# Nanobody mutations against ribonuclease VapC

Target, bacterial ribonuclease VapC: MMKLTLDSSVIIAALRKQEPMHHQCRLLLQQVKEGKYMALESAIVLVEVTAAIRRRTGSRRLARQVRENLLQLDFLFFLELTESRMNSAARIGERVSLKGMDAIIAQVAEEEDSVLVTLDREFAEKVAEIVSVEEVEKLLAEG

Starting nanobody (both chains are numbered sequentially): QVQLVESGGGLVQPGRSLRLSCAASGYTLSDKIVAWYRQAPGKQRELVASILSDGRTAYADSVKGRFTISRDNGKNTVYLQMNSLKPEDTAVYYCNVPSEGYWGQGTQVTVSS

The predicted pose of the binder on its target:
């Protein structure tokens, strides 16, 4: 059974009907909830998704609901931002030219030997040499 | 050589309890995610419960409130306490370290009136 690390783009798309990949990302999150995959996330992803929902909708209530729902989604775990993990993420940033948040997300995939899933092609290409990367559509076809 | 060995299954009446054990040899569980899966005849394996190295747990909706996963690092063993068993819980139960892709032979749990 596969462990996944989803970046914020996948989760935001699952939550917003306006996103081109909405349907596919929503199905993937449903497969996580159903136990087909285990999703291991940096805690920073919870912050990024919550903030994005607040900014894009203007709704405090919706942002709160999203945060609470993500924290209760079965088989989706938010891993702590410990000093050890932050140091490891910084070392990834030494090896690969990444935005800070991308390095933090990639660190979880490296630590857990999970498959990184992102809608950001540049991020996927940059980290493919250090972590396993897979597209949402391929994961859905395998299932 | 890594082995995961499940035990503690059996035949029980509905409403009864069983405690399954997952013992590892050649491999240390304390810093790993460990999960219990089950497979009923003619069905795909499904994730039942998981425990992270820091002790956080998650459960499938069908077993929440009835099953408890736990870890004893001193014995290199993970447990599944199954209470209030139902006929729908009848399956072969497997423990797994998800990153390894390795499956043992499992332990049969049969709940029948």
């Amino acid at each position: 059974m596969m462990k996944l690390t989803l970046d914020s783009s996948v989760i935001i798309a699952a939550l917003r009907k306006q996103e081109p990949m909405h349907h596919q990302c929503r199905l993937l999150l449903q497969q996580v909830k159903e136990g087909k995959y285990m999703a291991l996330e940096s805690a920073i992803v919870l912050v990024e998704v919550t903030a994005a929902i607040r900014r894009r909708t203007g709704s405090r209530r919706l942002a709160r609901q999203v945060r609470e729902n993500l924290l209760q989604l079965d088989f989706l775990f938010f891993l702590e931002l410990t000093e050890s993990r932050m140091n490891s993420a910084a070392r990834i940033g030494e090896r690969v030219s990444l935005k800070g948040m991308d390095a933090i997300i990639a660190q979880v995939a490296e630590e857990e030997d999970s498959v990184l899933v992102t809608l950001d092609r540049e991020f996927a290409e940059k980290v493919a040499e250090i972590v396993s990367v897979e597209e949402v559509e391929k994961l859905l076809a395998e299932g | 050589q890594v082995q995961l060995v499940e035990s503690g299954g059996g035949l029980v009446q509905p409403g009864r309890s069983l405690r399954l054990s997952c013992a590892a040899s050649g491999y240390t569980l304390s810093d790993k995610i460990v999960a219990w899966y089950r497979q009923a005849p003619g069905k795909q394996r499904e994730l039942v419960a998981s425990i992270l190295s820091d002790g956080r747990t998650a459960y499938a909706d069908s077993v929440k409130g009835r099953f408890t996963i736990s870890r004893d690092n001193g014995k290199n063993t993970v447990y599944l306490q199954m209470n209030s068993l139902k006929p729908e819980d009848t399956a072969v139960y497997y423990c797994n370290v998800p990153s390894e892709g390795y499956w043992g032979q499992g332990t049969q749990v049969t709940v029948s009136s």

All structures and outcomes here come from computation, and no affinity has been measured.

## Step 1: S99F

What does phenylalanine in place of a small polar residue in the nanobody's CDR3 do?

Prediction: It ranks lower than the starting design. Neither sequence docks convincingly, so contacts cannot explain the loss.

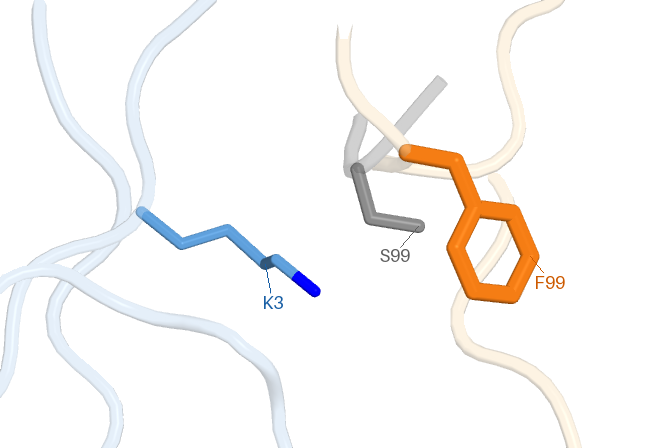
S99F beside target K3, with the old side chain gray, the new one orange and target residues blue. Only one of the repeated predictions is pictured each time, with dashes for its possible hydrogen bonds; only those that persist from model to model count as bonds in the text.

## Step 2: Y59F

Does removing this CDR2 tyrosine's hydroxyl matter?

Prediction: The ranking is essentially unchanged. The binding mode remains uncertain, and the starting design stays the parent sequence.

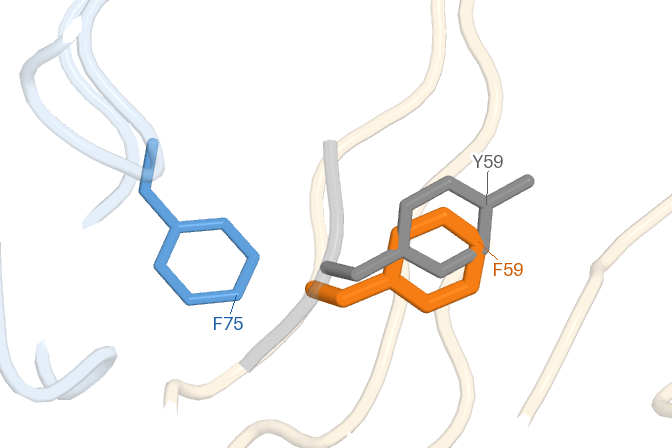
Y59F with target F75.

## Step 3: P98V and S99M

How do two hydrophobic substitutions in CDR3 fare?

Prediction: Together they give a predicted loss. There is no reliable structure to interpret, and their separate effects are unknown.

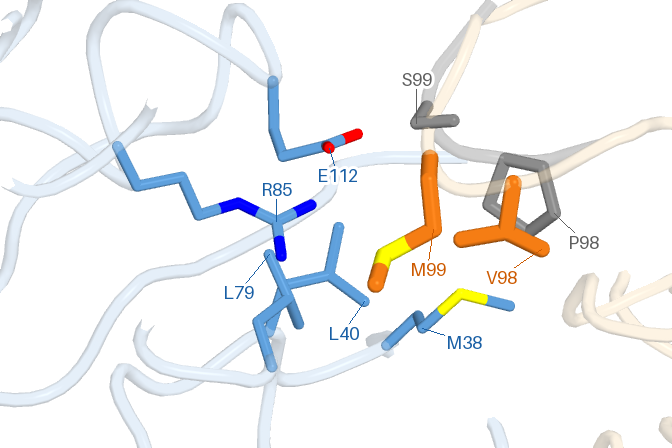
P98V and S99M with target M38, L40, L79, R85 and E112, the old binder overlaid on the new pose.

## Step 4: Y59R

What happens when a positive charge replaces the CDR2 tyrosine?

Prediction: Predicted affinity hardly moves. The nanobody's placement is still unresolved, and Y59 stays.

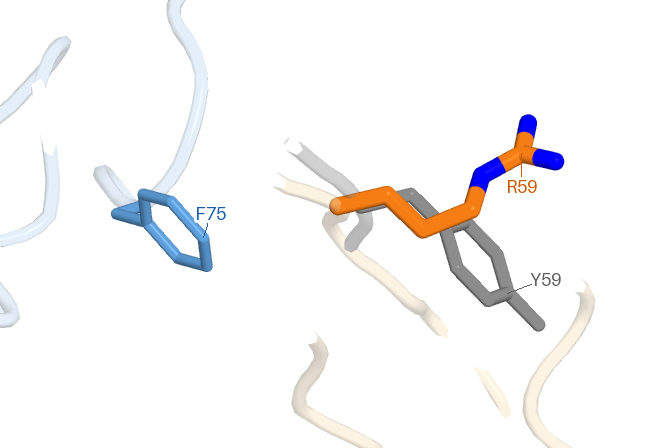
Y59R with target F75.

## Step 5: A58V

What does a larger, branched side chain do at this CDR2 position?

Prediction: The mutant is predicted to bind worse. Valine may be too bulky, though no trustworthy pose confirms this.

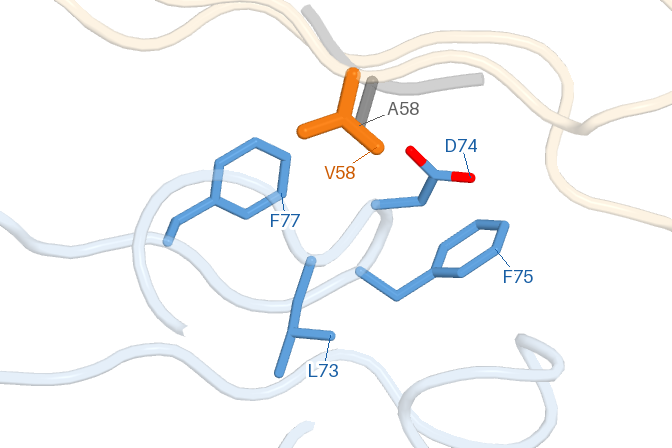
A58V with target L73, D74, F75 and F77.

## Step 6: A58G

And if the same side chain is removed?

Prediction: This is a predicted gain, and G58 enters the parent sequence. A credible pose emerges, with G58 just grazing target D74, F75 and F77. Losing the methyl group may let CDR2 settle against this surface.

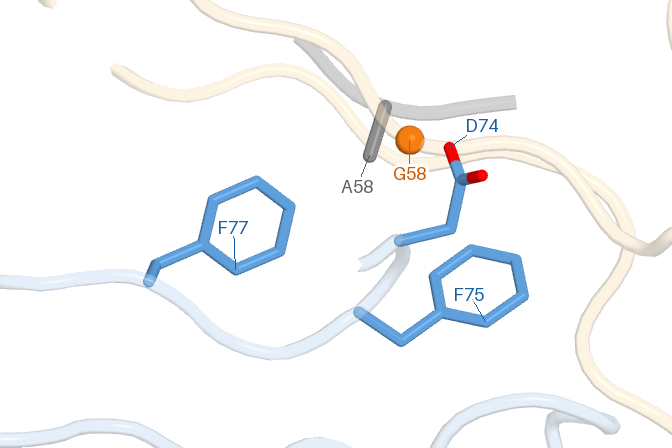
A58G with target D74, F75 and F77.

## Step 7: S50W

How does tryptophan fare in place of this CDR2 serine?

Prediction: Predicted affinity is far lower. S50 rests against target F75, whereas the tryptophan mutant has no dependable pose. The large indole probably cannot fit between the proteins.

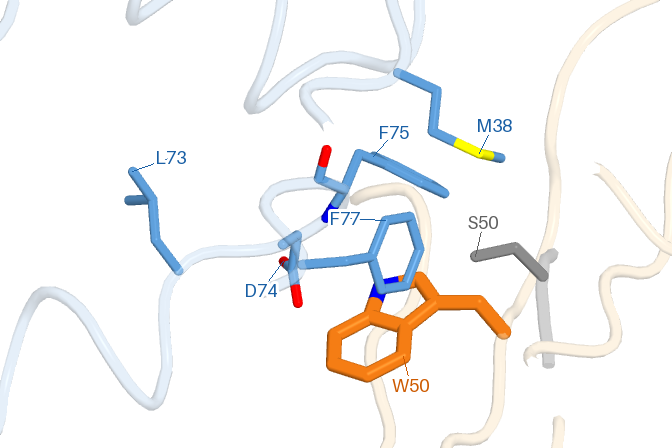
S50W with target M38, L73, D74, F75 and F77.

## Step 8: Y59I

What does exchanging the CDR2 aromatic ring for a branched aliphatic group do?

Prediction: The two rank about level, and Y59 stays. Both residues hydrogen-bond to target D74 through their backbone, which may explain why the side chain matters so little.

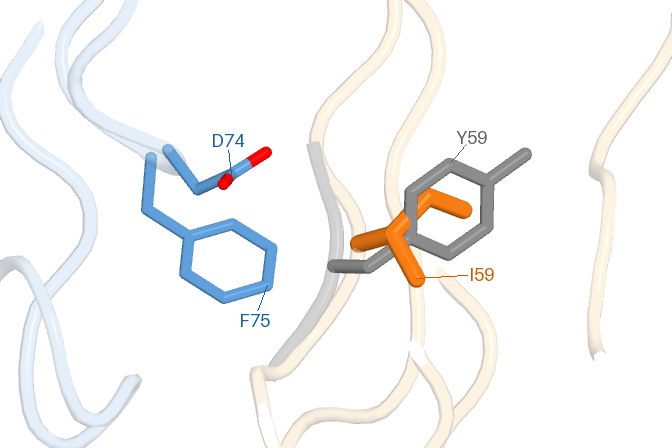
Y59I with target D74 and F75.

## Step 9: R56Q

What follows when a CDR2 arginine becomes a shorter, neutral glutamine?

Prediction: A large predicted gain carries Q56 into the parent sequence. Glutamine keeps arginine's hydrogen bond to the backbone of target F78 and adds packing against target F77. An uncharged amide plausibly sits more comfortably beside that ring.

Elsewhere, nanobody P98 meets target M38, while nanobody L47 leaves M38 and nanobody S50 and A60 leave target F75.

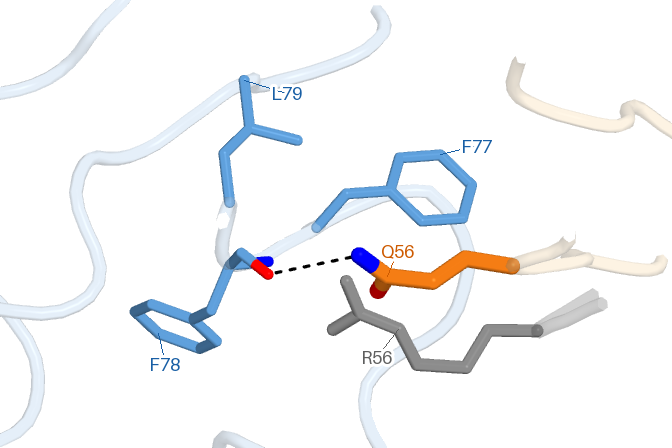
R56Q with target F77, F78 and L79.

## Step 10: S50A and G58S

What happens when CDR2 loses a serine at one site and acquires one at another?

Prediction: The pair ranks higher, and both join the parent sequence. A50 touches target M38 as serine did. Where glycine made only glancing contact, S58 packs against target F75 and F77 and hydrogen-bonds to the F75 backbone. Nanobody A60 returns to F75, while Y59 loses its bond to target D74.

Serine's hydroxyl may pay for its space in a way alanine and valine cannot, but neither mutation is tested alone.

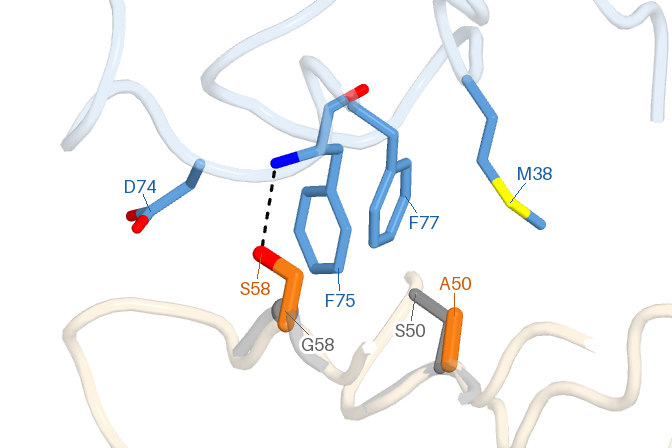
S50A and G58S with target M38, D74, F75 and F77.

## Step 11: A50V

Does a little more hydrophobic bulk here in CDR2 change anything?

Prediction: There is no clear difference, so A50 stays. Valine reaches target F75 and F77 as well as M38, and nanobody L52 picks up target L40. However, nanobody A60 loses F75 and P98 loses M38, so the changes may cancel.

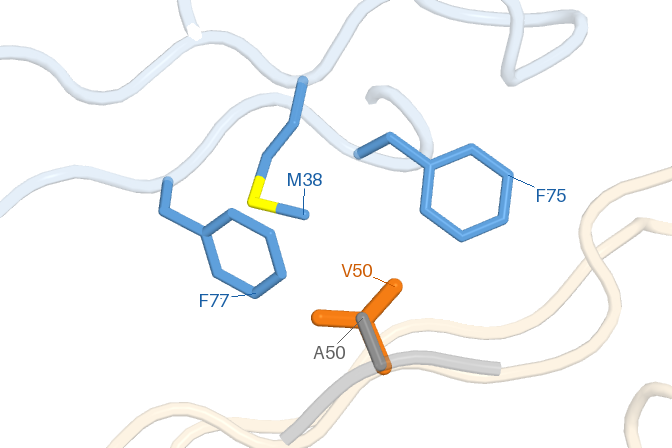
A50V with target M38, F75 and F77.

## Step 12: I33L and P98F

How does leucine in CDR1 fare together with phenylalanine in CDR3?

Prediction: The double mutant is predicted to bind much worse. Position 33 still lies against target M38 and L40, and position 98 against target M1, K3 and M38. These unchanged partners do not explain the drop or show which mutation causes it.

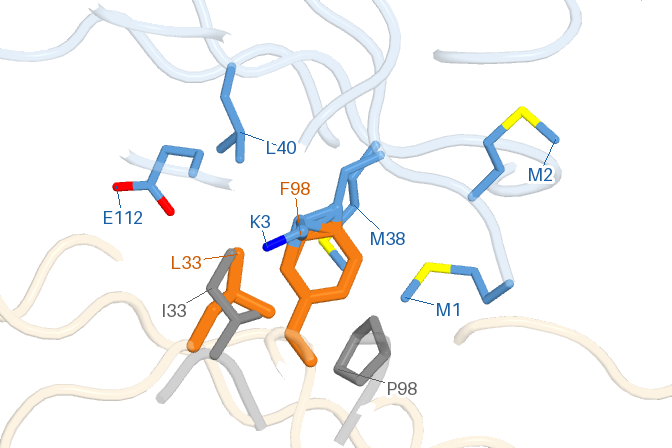
I33L and P98F with target M1, M2, K3, M38, L40 and E112.

## Step 13: P98S

What if only the CDR3 proline changes, to serine?

Prediction: Predicted affinity is lower. Proline packs against target M1, K3 and M38, but serine retains only K3. The ring probably offers a compact nonpolar surface for the methionines and may also stiffen the loop, consistent with the losses in both double mutants that replace it.

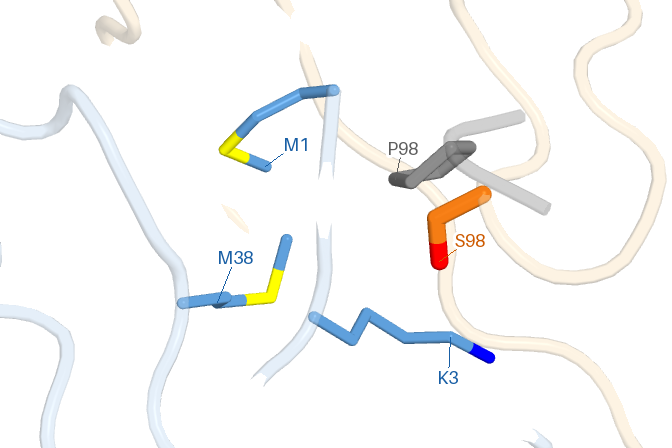
P98S with target M1, K3 and M38.

## Step 14: Q56R

What does restoring the CDR2 arginine do in the present parent sequence?

Prediction: It ranks far lower. The hydrogen bond to the target F78 backbone survives, but packing on target F77 disappears. This mirrors step 9 and suggests that the bond alone cannot account for glutamine's advantage.

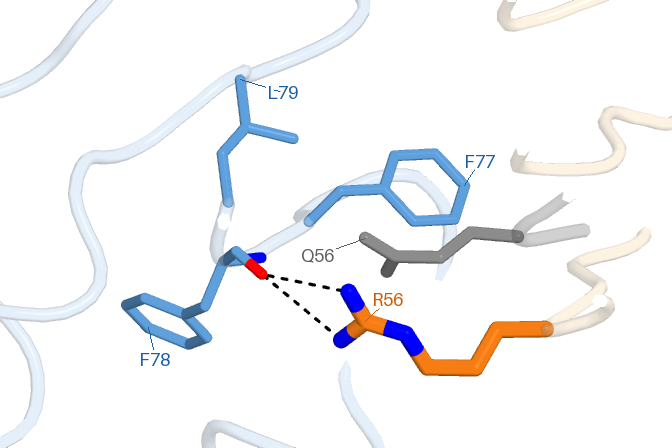
Q56R with target F77, F78 and L79.

## Step 15: L52Q and S99G

How does a polar residue in CDR2 fare alongside glycine in CDR3?

Prediction: The result is a large predicted loss. Q52 contacts target F77 as leucine does, and position 99 still only brushes target K3. Nanobody A50 even adds contacts with target F75 and F77. An amide may suit F77 poorly at this position, or glycine may loosen CDR3, but the causes cannot be separated.

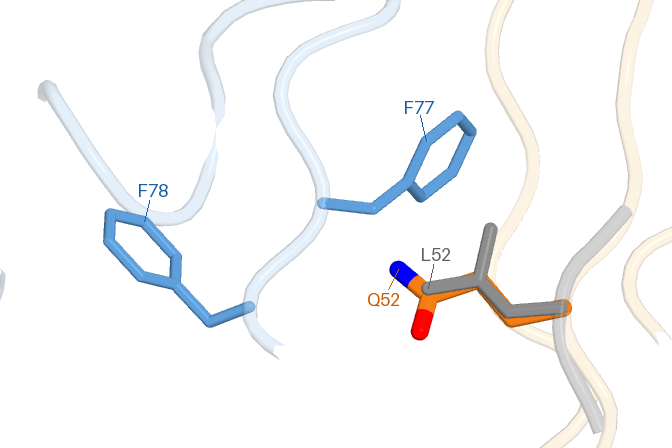
L52Q with target F77 and F78, the old binder overlaid on the new pose.

## The final design

The best design comes from step 10 and carries S50A, R56Q and A58S. It ranks far higher than the start and has a confidently predicted interface.

Final sequence: QVQLVESGGGLVQPGRSLRLSCAASGYTLSDKIVAWYRQAPGKQRELVAAILSDGQTSYADSVKGRFTISRDNGKNTVYLQMNSLKPEDTAVYYCNVPSEGYWGQGTQVTVSS

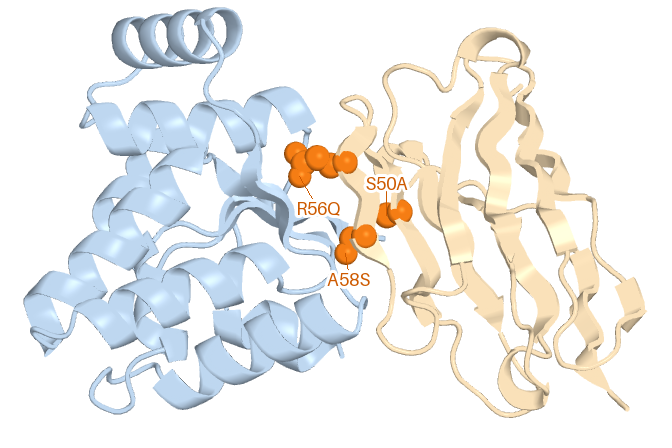
The final complex, with the target pale blue, the nanobody pale orange and mutated side chains as orange spheres.

## What VapC wants from a binder

The predictions favor covering a hydrophobic patch formed by target M38, L40, F75 and F77 while hydrogen-bonding to the neighboring backbone. On the nanobody, the clearest preference is glutamine at 56, which reaches both target F77 and the F78 backbone. Position 58 favors glycine or, alongside A50, a serine that bonds to the F75 backbone. Position 50 accepts alanine or valine, position 98 favors proline against target M1, K3 and M38, and position 59 is tolerant.

Nanobody I33 and L52 supply nonpolar packing and seem worth keeping, although each is changed only in a pair. In the framework, Y37 meets target M1, L47 covers target G35, M38 and F75, and A60 touches F75. K64 forms a salt bridge with target D74, while nanobody D61 puts a like charge nearby. These framework positions remain untested.

The predictions argue against arginine at 56, tryptophan at 50 and replacing P98, and, with less structural support, against valine at 58 and phenylalanine at 99.